Mutating a nanobody against a Chryseobacterium T9SS protein

The target was a T9SS type A sorting domain-containing protein from an unclassified Chryseobacterium, possibly a single domain of it: MQLNAVNSLEVKSVEIDGGFSVYPNPVKELLYVKASGDISEFHIYNFVGQKIHSEKNTSKTPQLNVAHLPSGNYMLQLIYKNGNSSSVRFIKE

Starting nanobody, numbered sequentially along the chain: QVQLVESGGGLVQAEGSLRLSCLVSGDDSLWFELGWYRQAPGKQREFVARIDDHDHPYYADSVRGRFTISKDNSKKTLYLQMGSLQPEDTAVYYCRLDGLDHYWGQGTQVTVSS

Co-folded model of the target and the binder:
């Protein structure tokens, strides 16, 4: 029961890997990522679907510096070490 | 809106093969990835395979070497060729499209008998 309530913050991570979230959203400079699985990589796509950033994860508490991105809507994709992926939209101020 | 319809499931003997199909109707005009997931009775849905927007395939360790994911963009169809099937592969298999939104099919049952 509580899993359903907790994971409503993310569009799709609930059913596969127990959930992930990003904050703050909207974000100005640093985007923090909380996920239940081991993350291998981060990819950021702009609104038209172009991959604008790719980064290997080196931390258990990952964060992404997005200060240089123009204001707008973006997609963060997580690649997990098991090969699965999940994504969430975020807003840059 | 996008709809996903799986087919090709059934009963097969261990060491057998099946090919699953997923017909994608509607269109996500932006970015998307396609994948296969499965759920055995009493277990959480798990990742099987995905193909990214540059046609690179990725597989769970449990199926690597036995399963092959592919797609035919002209037929808007995603495939999963499953070989060397074992009873542990018994599950409902789901097609997923992941883009700005995500979509699931209704699933197709695969049963592998020993």

All structures and binding effects here were predicted by computation, and none was measured.

Step 1 was L100→W in the binder's CDR3, where leucine had only grazed target F47 and M75. With tryptophan there, predicted affinity rose. W100 lay against target F47, N73, Y74, M75 and R89, and binder W31 also met M75. The larger ring probably covered a partly hydrophobic patch that leucine could scarcely reach. This variant became the baseline.

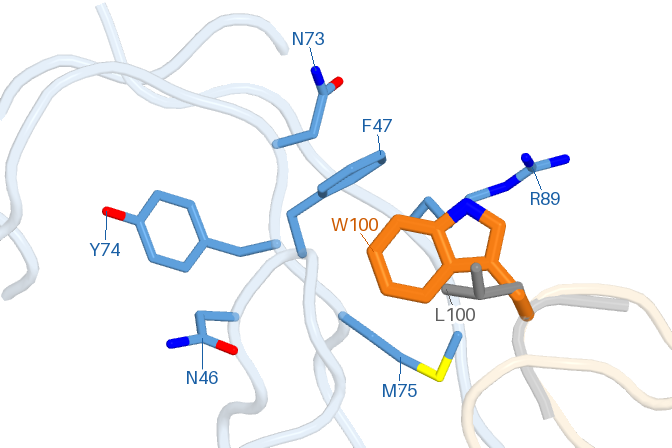
L100→W beside target F47, N73, Y74, M75 and R89, with the old side chain gray, the new one orange and target residues blue. Dashes in these pictures mark polar contacts in a single prediction; a bond that most other predictions lack is treated as absent in the text.

Step 2 paired Y58→W and Y59→W in CDR2, whose tyrosines had brushed target G83 and N82, respectively. The direction of predicted binding was steeply downward. No reliable bound arrangement emerged. Two bulkier rings may have crowded this edge, though neither was tried alone.

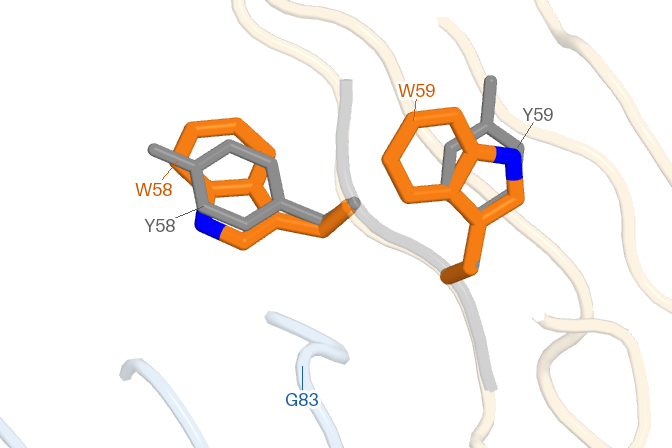
Y58→W and Y59→W near target G83, overlaid on the baseline pose.

Step 3 combined G99→T and W100→Y in CDR3. The glycine had lightly touched target M75 and S87, while the tryptophan covered the patch around M75. The variant was predicted to perform far worse than the baseline. Its placement was uncertain. Branched threonine may have restricted the loop, or tyrosine may have covered too little surface.

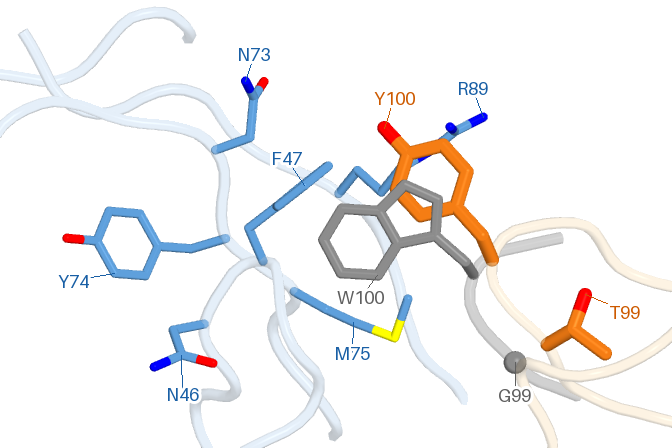
G99→T and W100→Y near target F47, M75 and R89, overlaid on the baseline pose.

Step 4 made E33→T in CDR1 and G99→A. The glutamate had hydrogen-bonded to target Q77 and S85, and the glycine sat just beside M75 and S87. This binder was expected to stick far less well than the baseline. It could not be docked with confidence. Lost hydrogen bonds or a need for glycine's small size and flexibility could have been responsible.

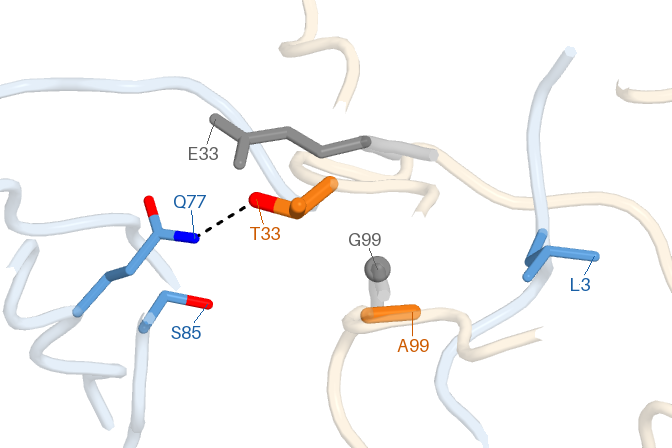
E33→T and G99→A with target Q77 and S85.

Step 5 was W31→Y in CDR1, where tryptophan had rested on target Y45, G49 and M75. Computed affinity came out lower. Y31 kept no stable contact, neighboring binder F32 took over that surface, and binder D98 lost its hydrogen bond to target S87. The loop apparently rearranged, although the contacts did not fully explain the cost.

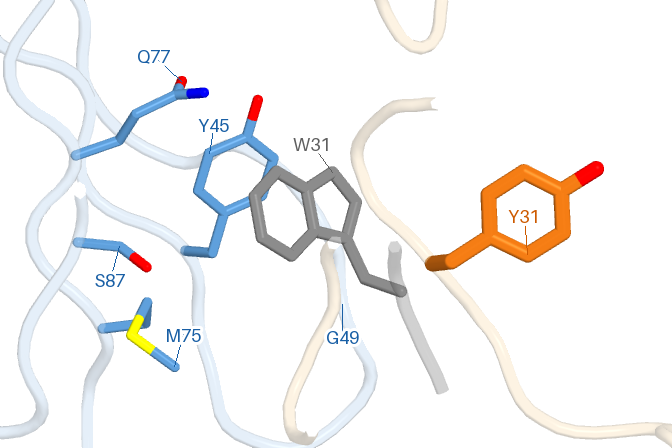
W31→Y with target Y45, G49 and M75.

Step 6 paired W31→L with E33→S, replacing the ring on target Y45, G49 and M75 and the hydrogen-bond partner of Q77 and S85. The mutations left the modelled binder about as sticky as before. L31 made no lasting contact, S33 only skimmed Q77 and S85, and the D98 bond was lost again. Binder F32 moved onto target Y45 and M75, and binder Y37 met target I16, perhaps compensating. The baseline was kept.

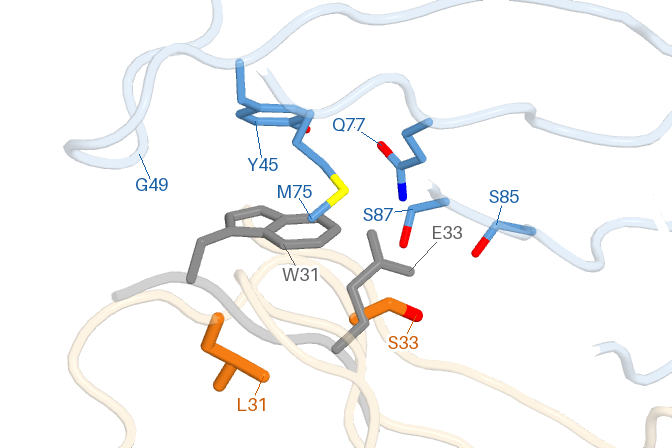
W31→L and E33→S with target Y45, M75, Q77 and S85.

Step 7 combined E33→S with D53→R in CDR2. E33 had bonded to target Q77 and S85, and D53 had grazed target Y45. With both mutations, predicted affinity fell. The binding geometry was unresolved. Since S33 had been tolerated in step 6, suspicion fell on the long, positive arginine, though it was not isolated.

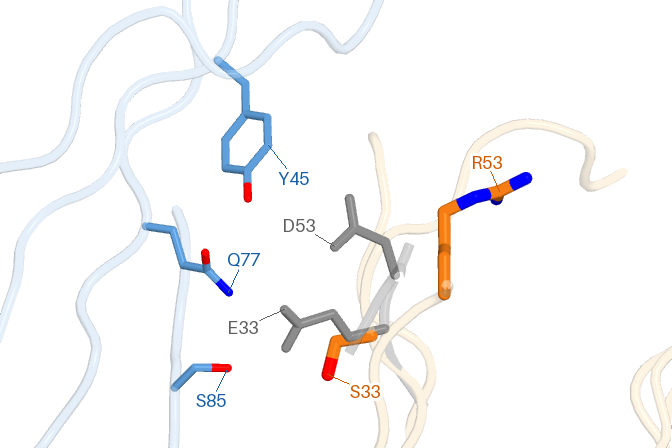
E33→S and D53→R near target Y45, Q77 and S85, overlaid on the baseline pose.

Step 8 was D98→E in CDR3, lengthening an acid that had hydrogen-bonded to target S87. Predicted binding showed no real movement either way. E98 kept that bond while the binder shifted, with F32 replacing W31 on target Y45 and M75, and Y37 reaching target I16. The extra length seemed to add little in this setting, and the baseline stood.

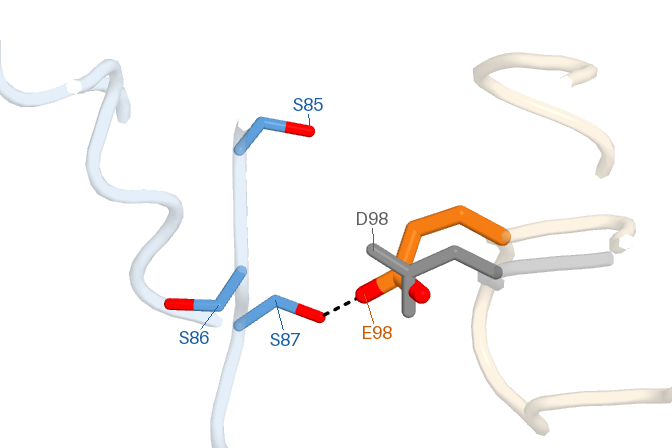
D98→E with target S85, S86 and S87.

Step 9 made W100→F and H102→S in CDR3. W100 had covered the patch around target M75, and H102 had leaned on target S87 and bonded to its backbone. The variant was computed to perform worse than the baseline. In a shifted pose, F100 held most of the patch, added target Y45 and N46, and made a backbone hydrogen bond with R89. S102 had no persistent contact, F32 again displaced W31, and binder Y37 lost its packing on target N84. Losing the histidine's hold on the strand plausibly contributed.

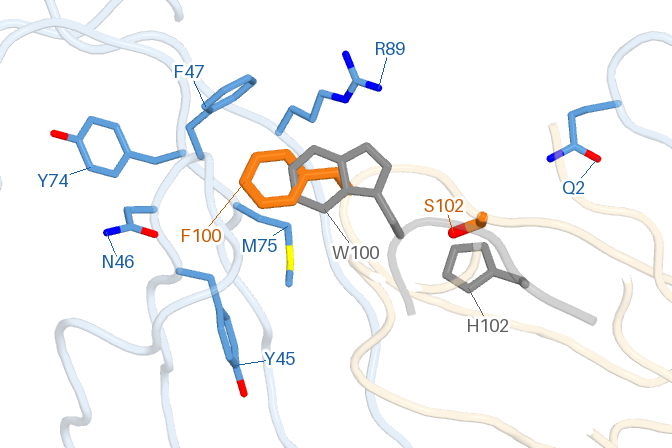
W100→F and H102→S with target Y45, F47, M75 and R89.

Step 10 paired R96→Y and G99→N in CDR3. R96 had no stable target contact in the baseline, and G99 barely reached target M75 and S87. This binder was predicted to stick much less well. No dependable complex was obtained. All three replacements of G99 had accompanied large drops, suggesting that the loop needed glycine, although each came with a second mutation.

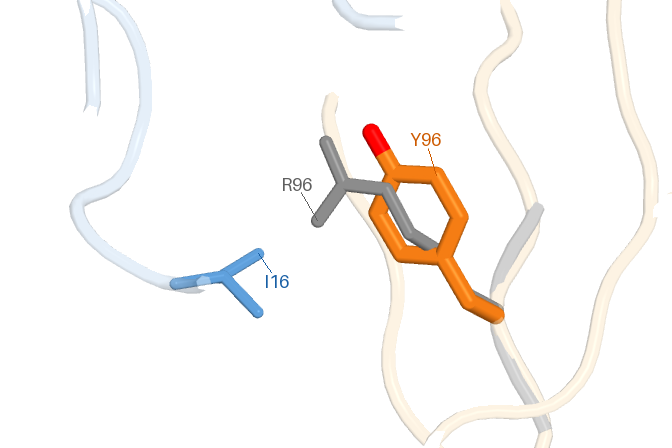
R96→Y near target I16, overlaid on the baseline pose.

Step 11 combined R50→K in CDR2 with D101→L in CDR3. R50 had bonded to the backbone of target G83 and lain against N84 and S85, while D101 formed a salt bridge with target R89. Predicted affinity turned out far lower. The binder's position was left in doubt. Leucine could not pair with a charge, and lysine lacked arginine's flat, multi-donor tip, so either loss may have mattered.

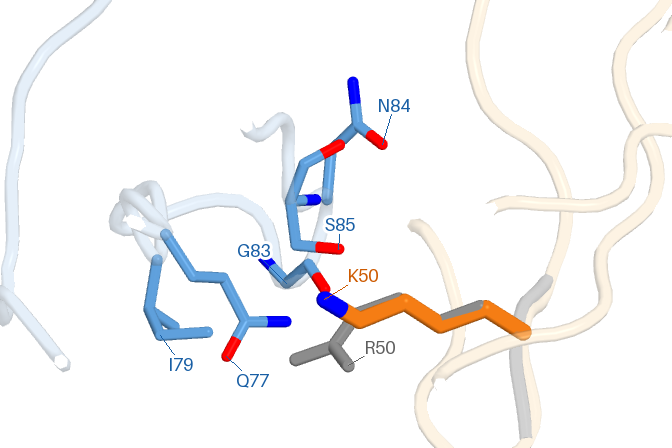
R50→K near target G83, N84 and S85, overlaid on the baseline pose.

Step 12 made L30→M and E33→S in CDR1. L30 had skimmed target F47 and V48, and E33 had bonded to target Q77 and S85. The pair rendered the modelled binder stickier. M30 settled against target V48 and G49, S33 barely reached Q77 and S85, F32 replaced W31 on Y45 and M75, and D98 lost its bond to S87. Flexible methionine may have fitted the target's loop better, but it was never tested without S33. Both mutations entered the baseline.

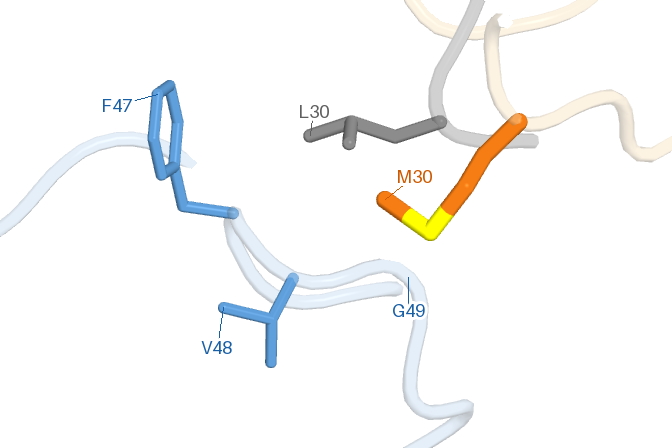
L30→M with target F47, V48 and G49.

Step 13 paired S33→A and Y59→N, whose original residues had lightly touched target Q77 and S85, and target N82, respectively. With these mutations, expected affinity fell sharply. No trustworthy pose was found. Such faint contacts did not explain the drop, and Y59 may instead have supported the nanobody's own structure.

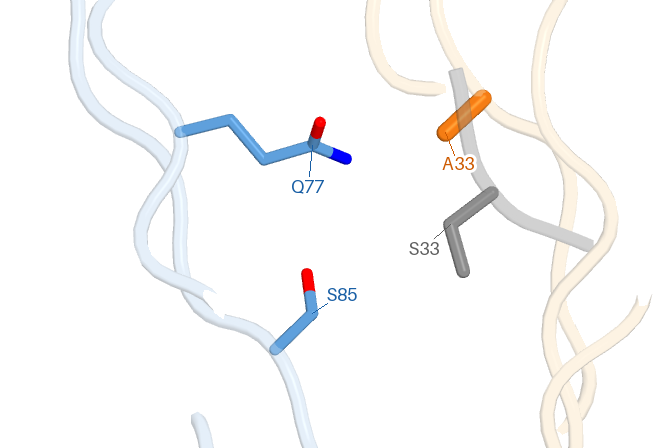
S33→A with target Q77 and S85.

Step 14 combined D53→E and Y58→G in CDR2. D53 had grazed target Y45, and Y58 now rested on target G83. Predicted binding headed strongly downward. The binder shifted, G58 lost contact, and E53 only brushed target Y45, G49 and K51. Binder D52 gained a salt bridge to K51, and W100 bonded to the backbone of target F47. However, Y37 lost its bond to target N84, R50 left S85, and W100 left N46. Removing the ring probably loosened the hold around G83, though E53 may also have contributed.

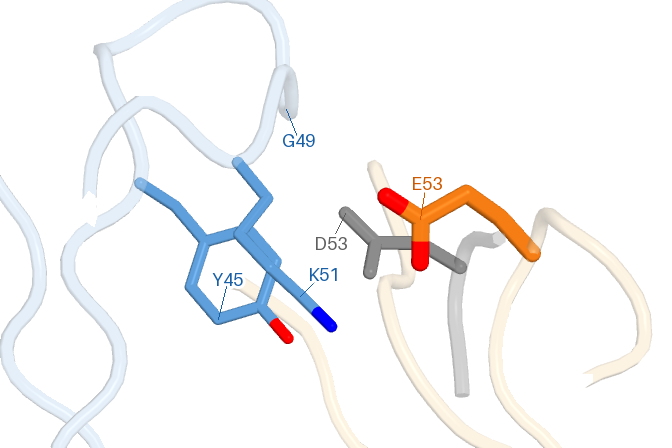
D53→E with target Y45, G49 and K51, the baseline binder overlaid on the new pose.

Step 15 made F32→I in CDR1 and D98→E. F32 had lain on target Y45 and M75, while D98 no longer had a stable contact. The variant was predicted to outperform the baseline. I32 kept both partners and added Q77. E98 lay along target S85, S86 and S87, bonding to S85 and to both the side chain and backbone of S87. M30 reached target M75, while W100 left N46. Because E98 had been neutral in step 8, its longer reach probably paid off only alongside a changed CDR1, if it drove the gain at all. Both mutations joined the baseline.

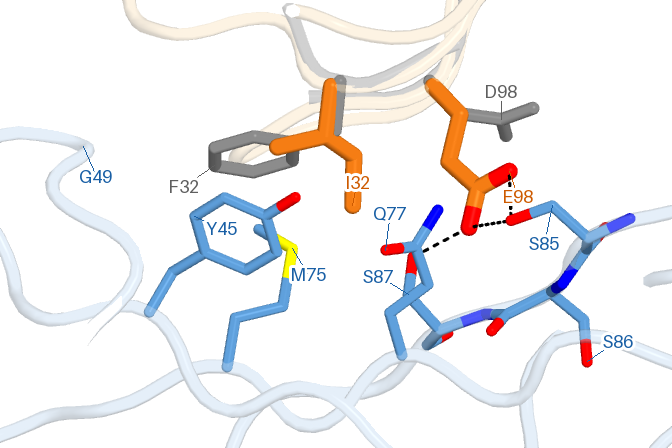
F32→I and D98→E with target Y45, M75, Q77, S85, S86 and S87.

Step 16 paired R50→K and E98→R. R50 had held target G83, N84 and S85, and E98 had bonded to S85 and S87. This binder was expected to stick far worse than the baseline. It had no convincing placement. Arginine could not replace glutamate as a hydrogen-bond acceptor, but R50→K had also accompanied a large drop in step 11, so the cause remained ambiguous.

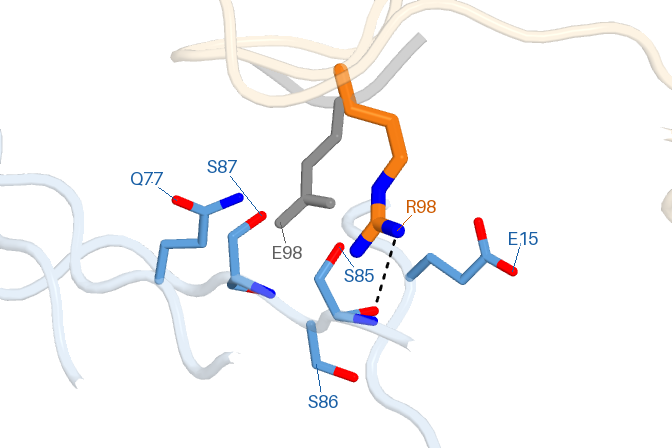
E98→R with target Q77, S85, S86 and S87.

The best design came from step 15 and carried L30→M, F32→I, E33→S, D98→E and L100→W. It was predicted to bind far better than the starting nanobody, with moderate confidence in the modelled interface.

Final sequence: QVQLVESGGGLVQAEGSLRLSCLVSGDDSMWISLGWYRQAPGKQREFVARIDDHDHPYYADSVRGRFTISKDNSKKTLYLQMGSLQPEDTAVYYCRLEGWDHYWGQGTQVTVSS

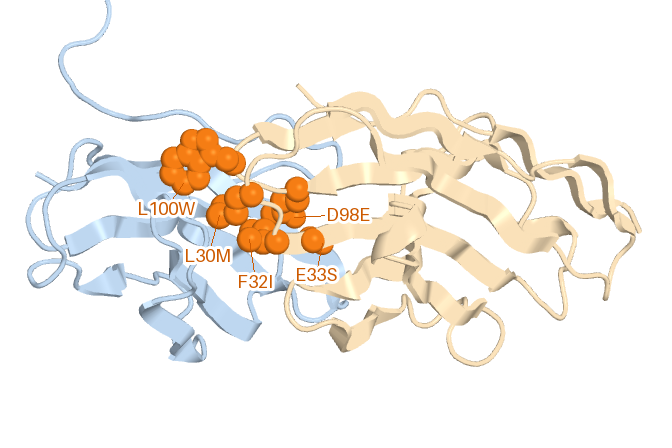
The final complex, with the target pale blue, the binder pale orange and the mutated side chains as orange spheres.

The predictions favored hydrophobic cover around target M75. A large aromatic at binder position 100 spanned target F47 through to R89, and tryptophan there was the only mutation to improve predicted binding alone. Methionine at 30 and isoleucine at 32 covered the adjoining G49, Y45 and Q77, with small, polar serine accepted at 33.

Along target G83 to R89, the predictions favored polar partners: binder R50 at the G83 backbone, Y37 at N84, E98 at S85 and S87, H102 at S87, and acidic D101 opposite R89. Binder F47 and Y58 supplied aromatic packing at G83. In the final model, binder D53 also bonded to target Y45, R96 paired with E15, and R45 rested on I16.

The predictions argued against replacing binder G99, R50, D53, Y58, Y59, D101 or H102, shrinking W100, or putting a positive charge at 98. Those warnings all came from paired mutations, so they marked risks without proving that each residue was essential.